Refining a helical minibinder against a metal-sensing repressor

The target was a metal-sensing transcriptional repressor from Bacillota: MLPDRNRQDLINRMRRLEGQVRGITKMIEDQRYCVDILLQVSAARAGLQKVGLSILENHTRGCVTTAIKENRGDEMVAELIDVLDRFMK

The starting design was an 85-residue minibinder: SLSEEEKEEYLSMYLDNLFTVYKDAGDEKAYKKILKIIKKEYKNDPDIIDKVFDEALKKAKKNGDKDFIEVLKISKKKLKKLLKQ

A model of the two together, with the target as the first chain:
């Protein structure tokens, strides 16, 4: 479960990314120089990746906590590996 | 030729991208390239630069977005120096 402050930070980041994607659409419509468009695309990709890593970090902390408290280490490690495999594809 | 409203929209997007390359990617090359694009496109529009930065700062402060406030302040200072050259 994400803490309220982390959730708001992620929402702020996603709101900015929405604006970045909308701006990229406008650059394409306006036929702006492709290298400049690619620069903005690369920036948006890095921002989305950061959001994904933040979500993954919070999930991982929860898995470690559950593994320790409930003596379910093998189950929680298997779940974490499955999540990582899907995120990294 | 872009309208004033269109220029404001593009600059707002550039400010969002400055944050991402500065804080999320740590890509100093991309950060400098975006500043140069802003300098080139807005060298004759200082009122638009001030308006859009001030609006972004006001919104970031309302949202408690400390990292964005930091990037906006640094970026405005660097851009003002570039425009004086």
């Amino acid at each position: 479960m994400l803490p309220d402050r982390n959730r708001q930070d992620l929402i702020n980041r996603m709101r900015r990314l929405e604006g970045q994607v909308r701006g990229i659409t406008k650059m394409i419509e306006d036929q702006r120089y492709c290298v400049d468009i690619l620069l903005q695309v690369s920036a948006a990709r890095a921002g989305l990746q950061k959001v994904g890593l933040s979500i993954l970090e919070n999930h991982t902390r929860g898995c470690v906590t559950t593994a320790i408290k409930e003596n379910r280490g093998d189950e929680m490690v298997a779940e974490l590996i499955d999540v990582l495999d899907r995120f990294m594809k | 030729s872009l309208s004033e409203e269109e220029k404001e929209e593009y600059l707002s997007m550039y400010l969002d991208n400055l944050f991402t390359v500065y804080k999320d990617a740590g890509d100093e090359k991309a950060y400098k390239k975006i500043l140069k694009i802003i300098k080139k496109e807005y060298k004759n529009d200082p009122d638009i630069i001030d308006k859009v930065f001030d609006e972004a700062l006001k919104k970031a402060k309302k949202n408690g977005d400390k990292d964005f406030i930091e990037v906006l302040k640094i970026s405005k200072k660097k851009l003002k120096k570039l425009l004086k050259q």

The site was largely helical. On the target, one stretch ran from Asp9 past Arg13, Arg16, Gln20, Lys26 and Met27 to Asp30. A loop carrying Arg32 led to another, bearing Asp36, Leu39, Gln40, Ala43, Ala46, Gly47 and Lys50. All structures and binding effects described here were computed, not measured. Each design was made from the current lead, the best so far, and compared with it; mutations always refer to the binder.

The first design changed isoleucine 34, in helix 2, to asparagine. Its original contacts were unknown, because the starting design could not be placed reliably on the target. The variant was predicted to bind about as strongly as the start, which remained the lead. Its placement was just as uncertain, leaving no contacts to interpret.

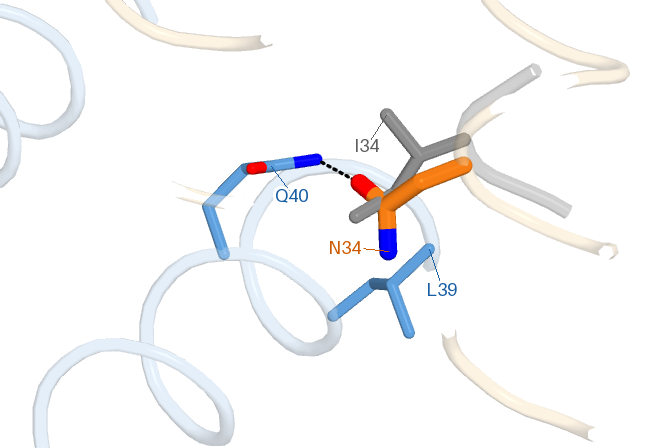
Isoleucine 34 to asparagine near target Leu39 and Gln40, with the old side chain gray, the new one orange and target residues blue. In every panel, a dashed line is a polar contact in that particular model; a bond that most other predictions lack is treated as absent in the text.

Next, aspartate 24 in helix 1 became tyrosine and phenylalanine 68 in helix 4 became glutamate, again with no known contacts beforehand. In the model, the pair seemed to diminish affinity and was dropped. No dependable binding arrangement emerged to explain why.

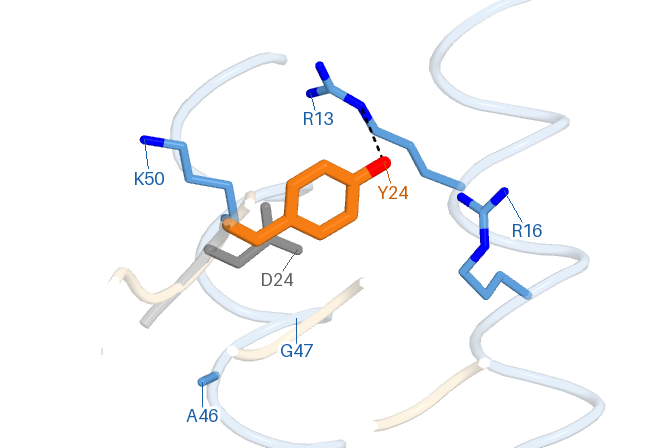
Aspartate 24 to tyrosine, with target Arg13, Arg16, Ala46, Gly47 and Lys50.

Threonine 20 in helix 1 was then mutated to serine, and lysine 40 in helix 2 to arginine; neither had established partners. This binder was predicted to stick better than the start and became the current lead. It had a well-defined position: Ser20 hydrogen-bonded to target Gln20 and lay against target Ala43, while Arg40 formed a salt bridge with target Asp36. Serine's smaller size and arginine's broad charged tip may both have helped, but their contributions were not separated.

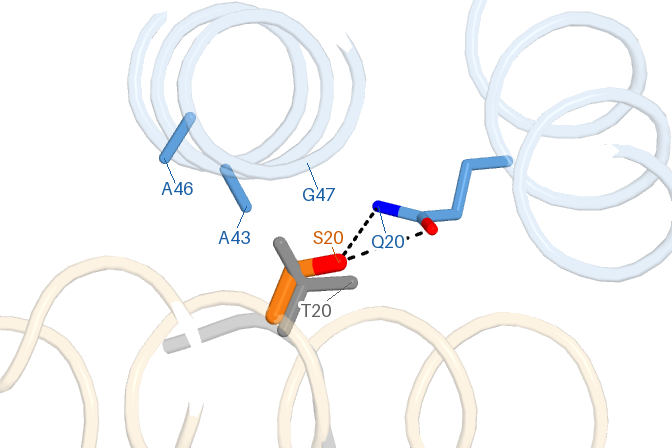
Threonine 20 to serine, with target Gln20, Ala43, Ala46 and Gly47.

The following design changed tyrosine 14, which hydrogen-bonded to target Arg32, to leucine, and arginine 40, the partner of target Asp36, to glutamate. By the model's reckoning, it was a far weaker binder than the lead, and it could no longer be placed reliably. Leucine has no hydroxyl to offer, and glutamate would be expected to repel the aspartate, so either mutation could have been costly.

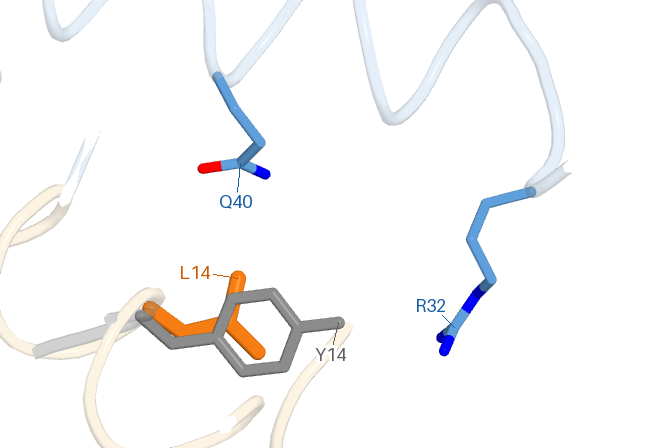
Tyrosine 14 to leucine, with target Arg32 and Gln40.

Aspartate 16, resting against target Arg16 and Gln20, was changed to leucine. Alongside it, aspartate 65, a loop residue salt-bridged to that same arginine, became lysine. Predicted binding moved sharply downward, and the binder's position became uncertain. Removing both negative charges near an arginine, while adding a positive one, probably spoiled the electrostatic match.

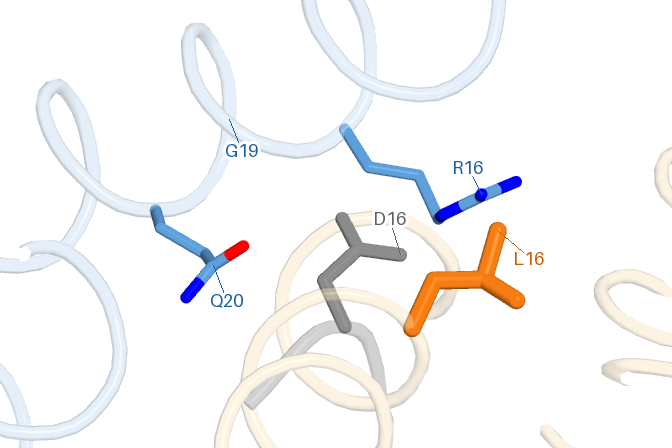
Aspartate 16 to leucine, overlaid on the lead's pose, with target Arg16, Gly19 and Gln20.

Another design took aspartate 16 to arginine instead, together with alanine 25, which only grazed target Ala46, to leucine. It underperformed the lead in the prediction and had no trustworthy placement. Repulsion from target Arg16 was a plausible cause, as was crowding at position 25.

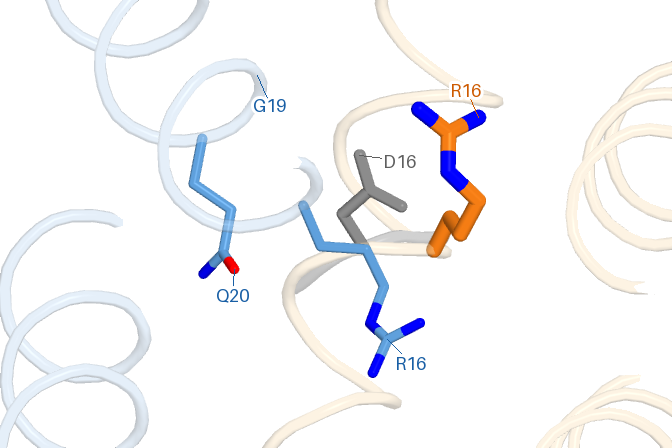
Aspartate 16 to arginine, overlaid on the lead's pose, with target Arg16, Gly19 and Gln20.

Isoleucine 37, in helix 2, leaned on target Asp36 and was mutated alone to tyrosine. The variant was assessed by the model as binding less strongly than the lead. Without a reliable structure the cause stayed open, though a large ring may not have fitted the space isoleucine occupied.

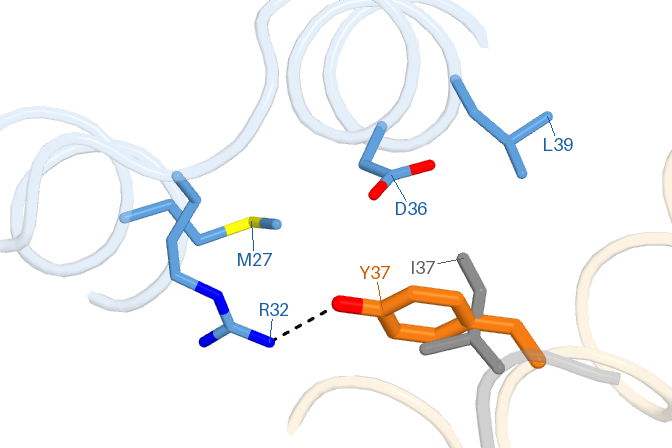
Isoleucine 37 to tyrosine, with target Met27, Arg32, Asp36 and Leu39.

Asparagine 17 to serine was paired with lysine 33 to alanine. The asparagine had hydrogen-bonded to target Gln20 and pressed against it and target Gln40 and Ala43; the lysine merely brushed target Leu39. The mutations seemed to enhance predicted affinity, and both were carried forward. Ser17 hydrogen-bonded to both glutamines, while Ala33 kept the faint leucine contact. Elsewhere, binder Tyr10 gained a hydrogen bond to the backbone of target Met27, and binder Glu41 came close to the like charge of target Asp36. The shorter side chains may have let the helices settle closer.

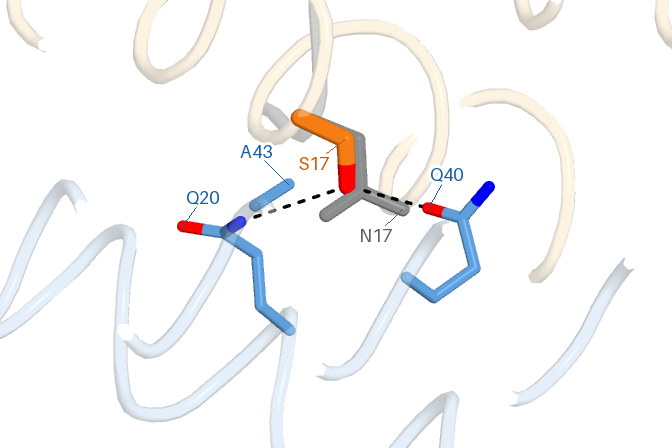
Asparagine 17 to serine, with target Gln20, Gln40 and Ala43.

Glutamate 5 to lysine and lysine 32 to isoleucine altered residues in helices 1 and 2 that had no consistent contact with the target. This binder was expected to stick about as well as the lead, which was retained. Neither new residue engaged the target, probably explaining why even a charge reversal was tolerated.

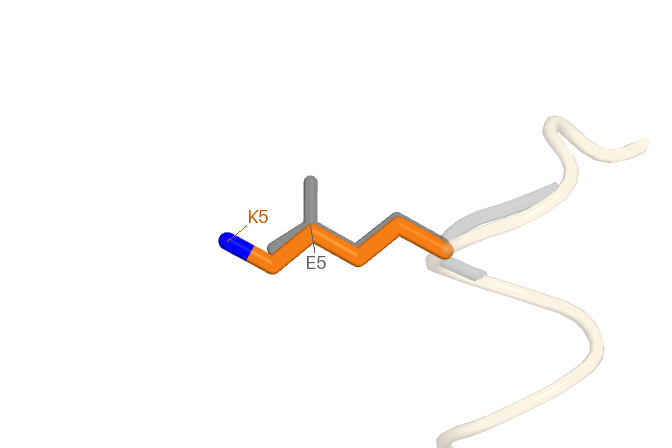
Glutamate 5 to lysine, with no target residue near enough to draw.

Tyrosine 10 was then changed to phenylalanine and glutamate 41 to glutamine. The tyrosine lay against target Lys26 and Met27, hydrogen-bonding to their backbone and to target Asp30. The glutamate formed a salt bridge with target Arg32, near target Asp36. The model judged the variant a weaker binder than the lead. Phe10 kept the packing but lost the hydrogen bonds, and Gln41 made only a hydrogen bond to the arginine. Relieving the repulsion with the aspartate apparently did not repay these losses.

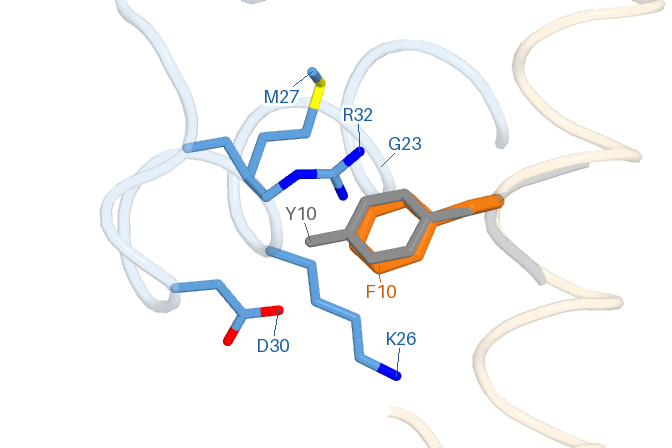
Tyrosine 10 to phenylalanine, with target Gly23, Lys26, Met27, Asp30 and Arg32.

Also in helix 1, glutamate 6, which lay along target Lys26 in a salt bridge, became alanine. Methionine 13, nestled among target Gln20, Gly23, Met27 and Gln40, became isoleucine. Per the model, binding moved downward. Ala6 lost touch with the target, Ile13 reached only the glycine, and binder Tyr10 lost its backbone bond to target Met27. Short, branched isoleucine probably could not fill the space as flexible methionine had, though the missing salt bridge may also have mattered.

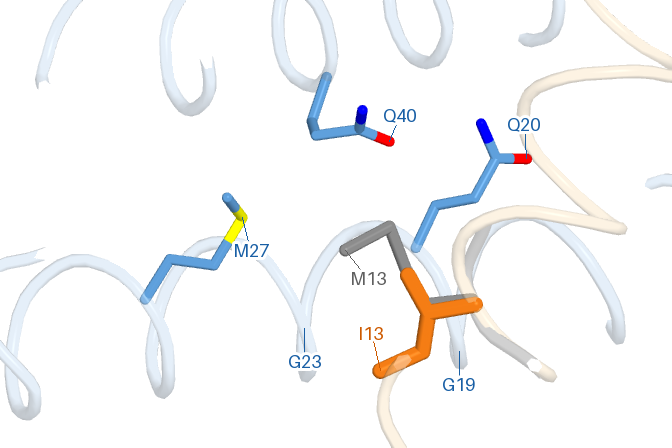
Methionine 13 to isoleucine, with target Gly19, Gln20, Gly23, Met27 and Gln40.

Tyrosine was next placed at both glutamate 6, the partner of target Lys26, and serine 20, which met target Gln20 and Ala43. The design was predicted to fall far short of the lead. Tyr6 still touched the lysine, whose salt bridge passed to binder Glu9. Tyr20 hydrogen-bonded to the backbone of target Arg13 and Leu17 and made broad contact from target Arg16 across to Gly47. However, binder Tyr10 lost its bond to target Met27, and binder Asp16 left target Gln20. The ring may have wedged the helix out of position, a reminder that more contact need not mean a better fit.

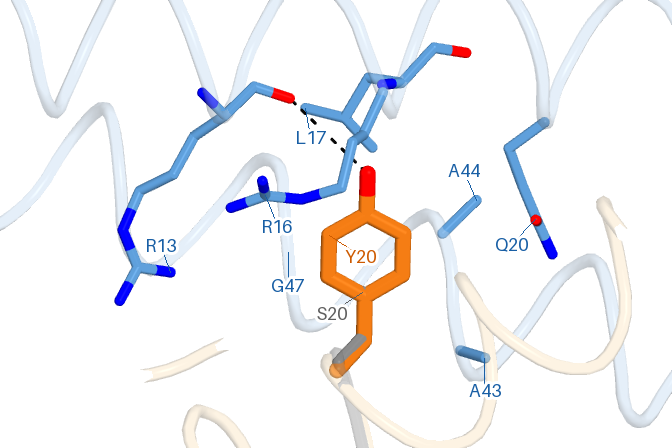
Serine 20 to tyrosine, with target Arg13, Arg16, Leu17, Gln20, Ala43 and Gly47.

Serine 20 was also mutated to aspartate, with alanine 25, at the edge of target Ala46, again going to leucine. This variant was computed to bind far less strongly than the lead and had no settled position. Burying a charge beside target Ala43 could have been costly, but Leu25 had now appeared in two weakened designs and remained a suspect.

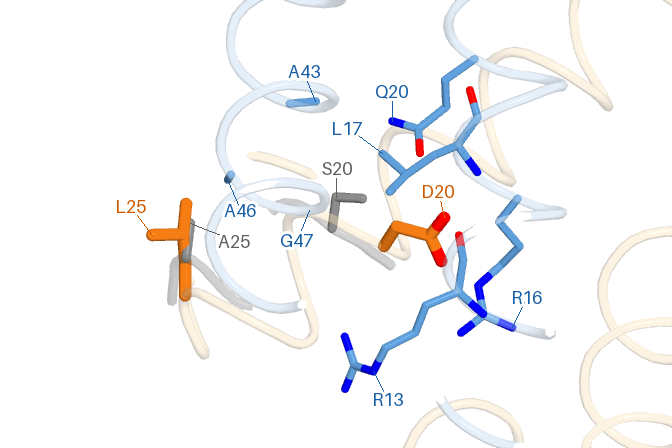
Serine 20 to aspartate and alanine 25 to leucine, overlaid on the lead's pose, with target Arg16, Gln20, Ala43 and Ala46.

Valine 21, against target Ala43, was changed to leucine, and isoleucine 34, against target Leu39, to asparagine. Together they seemed to enhance affinity in the model, and this design became the current lead. Both kept their predecessors' contacts, and Asn34 added a hydrogen bond to target Gln40. That bond, or a snugger fit by leucine, could explain the gain. Asn34 alone had made no clear difference earlier, but in a binder with no defined position, so that result could not apportion the credit.

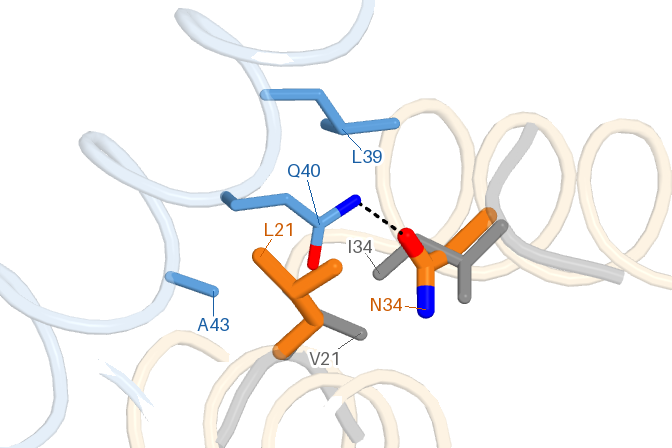
Isoleucine 34 to asparagine and valine 21 to leucine, with target Leu39, Gln40 and Ala43.

Asparagine 34, with its bond to target Gln40, then became methionine, while arginine 40, paired with target Asp36, reverted to lysine. The binder was predicted to stick worse than the lead. Met34 touched target Leu39 but lost the hydrogen bond, and Lys40 made no lasting contact. Positive charge alone seemed insufficient to hold the salt bridge, perhaps because lysine lacks arginine's reach.

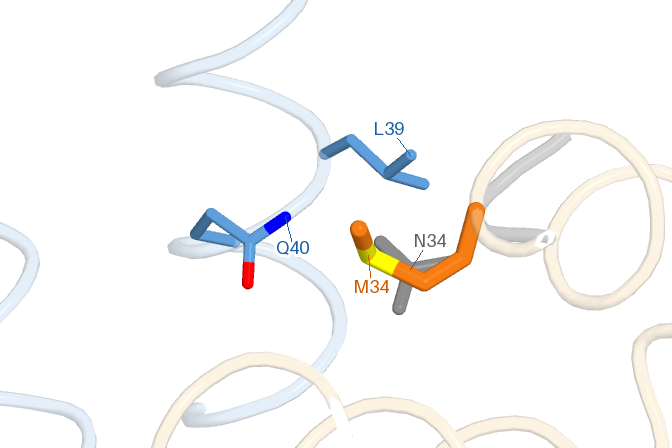
Asparagine 34 to methionine, with target Leu39 and Gln40.

Serine 17, which bridged target Gln20 and Gln40, was mutated to lysine, and glutamate 41, the partner of target Arg32, to aspartate. By the model's reckoning, this was a far weaker binder, with no reliable placement. Lysine was probably too long to sit between the glutamines, and aspartate may have been too short to reach the arginine.

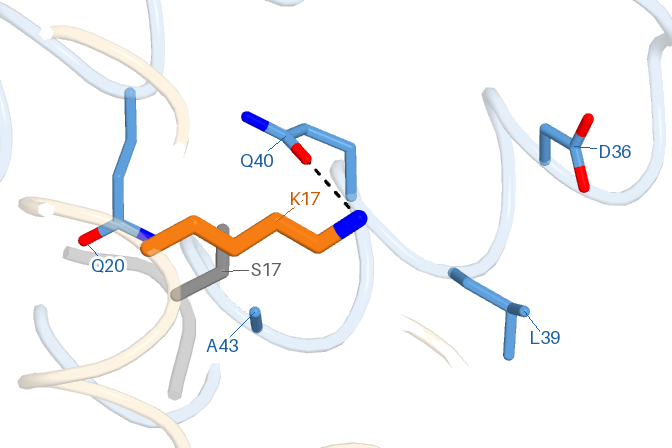
Serine 17 to lysine, with target Gln20, Asp36, Leu39, Gln40 and Ala43.

Serine 20 to phenylalanine was combined with glutamate 41 to tryptophan, replacing residues that bonded to target Gln20 and Arg32, respectively. Predicted binding moved steeply downward, and the binder's position was again unresolved. Both rings removed polar interactions and added bulk. Every design with something larger than serine at position 20 had fared worse, suggesting limited room, although each also differed elsewhere.

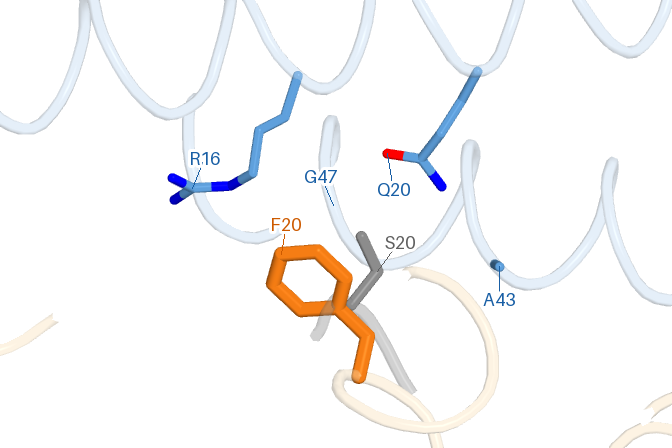
Serine 20 to phenylalanine, overlaid on the lead's pose, with target Arg16, Gln20, Ala43 and Gly47.

Leucine 18, in helix 1, had no persistent contact with the target and was changed alone to alanine. The variant outperformed the lead in the prediction and replaced it. Ala18 did not engage the target either, and binder Asn34 lost its contact with target Leu39. The contacts did not explain the gain; a shift in how the binder's own helices packed was one possibility.

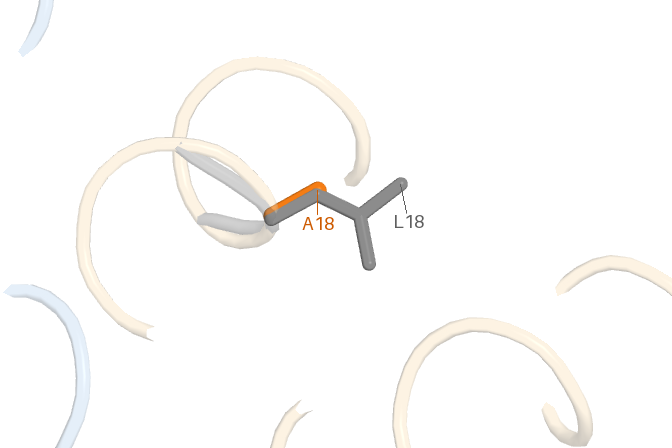
Leucine 18 to alanine, with no target residue near enough to draw.

Glutamate 6, salt-bridged to target Lys26, was mutated to asparagine, and phenylalanine 68, which rested on target Arg16, to lysine. The variant was predicted to bind less strongly than the lead. Asn6 kept contact with the target lysine through a hydrogen bond, while Lys68 put a positive charge beside the arginine. Binder Phe19 lost contact with target Arg13 and binder Ser20 its bond to target Gln20, although binder Asp24 now touched target Ala46. Repulsion and the lost salt bridge probably both contributed.

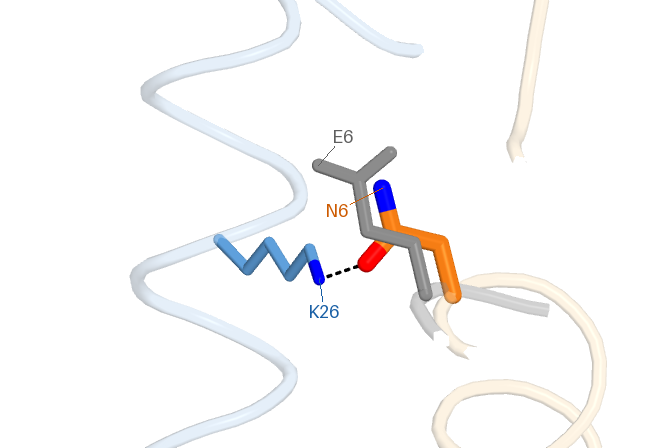
Glutamate 6 to asparagine, with target Lys26.

The best design overall was therefore the one that introduced Ala18, retaining Ser17, Ser20, Leu21, Ala33, Asn34 and Arg40 from earlier leads. It was predicted to bind far better than the start, through a confidently modelled interface.

Its sequence was: SLSEEEKEEYLSMYLDSAFSLYKDAGDEKAYKANLKIIKREYKNDPDIIDKVFDEALKKAKKNGDKDFIEVLKISKKKLKKLLKQ

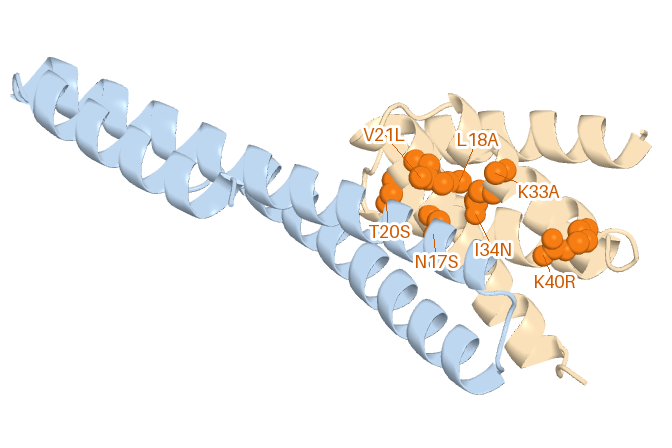
The final complex, with the target pale blue, the binder pale orange and side chains that differ from the start as orange spheres.

For this target, the predictions favored an interface carried by binder helix 1. Small hydroxyl side chains at 17 and 20 bonded to the target's glutamines, flanked by flexible Met13 and by Leu21 against target Ala43. Tyr10 supplied both packing and hydrogen bonds around target Lys26 to Arg32, and Tyr14 also bonded to that arginine. Away from direct contact, alanine was preferred to leucine at 18. Helix 2 added Asn34 for target Gln40 and Ile37 against target Asp36.

Around this center, the predictions favored complementary charges: binder Glu6 for target Lys26, Asp24 for target Arg13, Arg40 for target Asp36, Glu41 for target Arg32, and Asp16 and Asp65 near target Arg16, where binder Phe19 and Phe68 also rested. They disfavored bulky or charged residues at 17 and 20, tyrosine at 37, leucine at 25, positive charge near target Arg16, and loss of the tyrosine hydroxyls or salt bridges. Because most mutations came in pairs, these preferences were largely inferred, with only positions 18 and 37 showing an effect in isolation.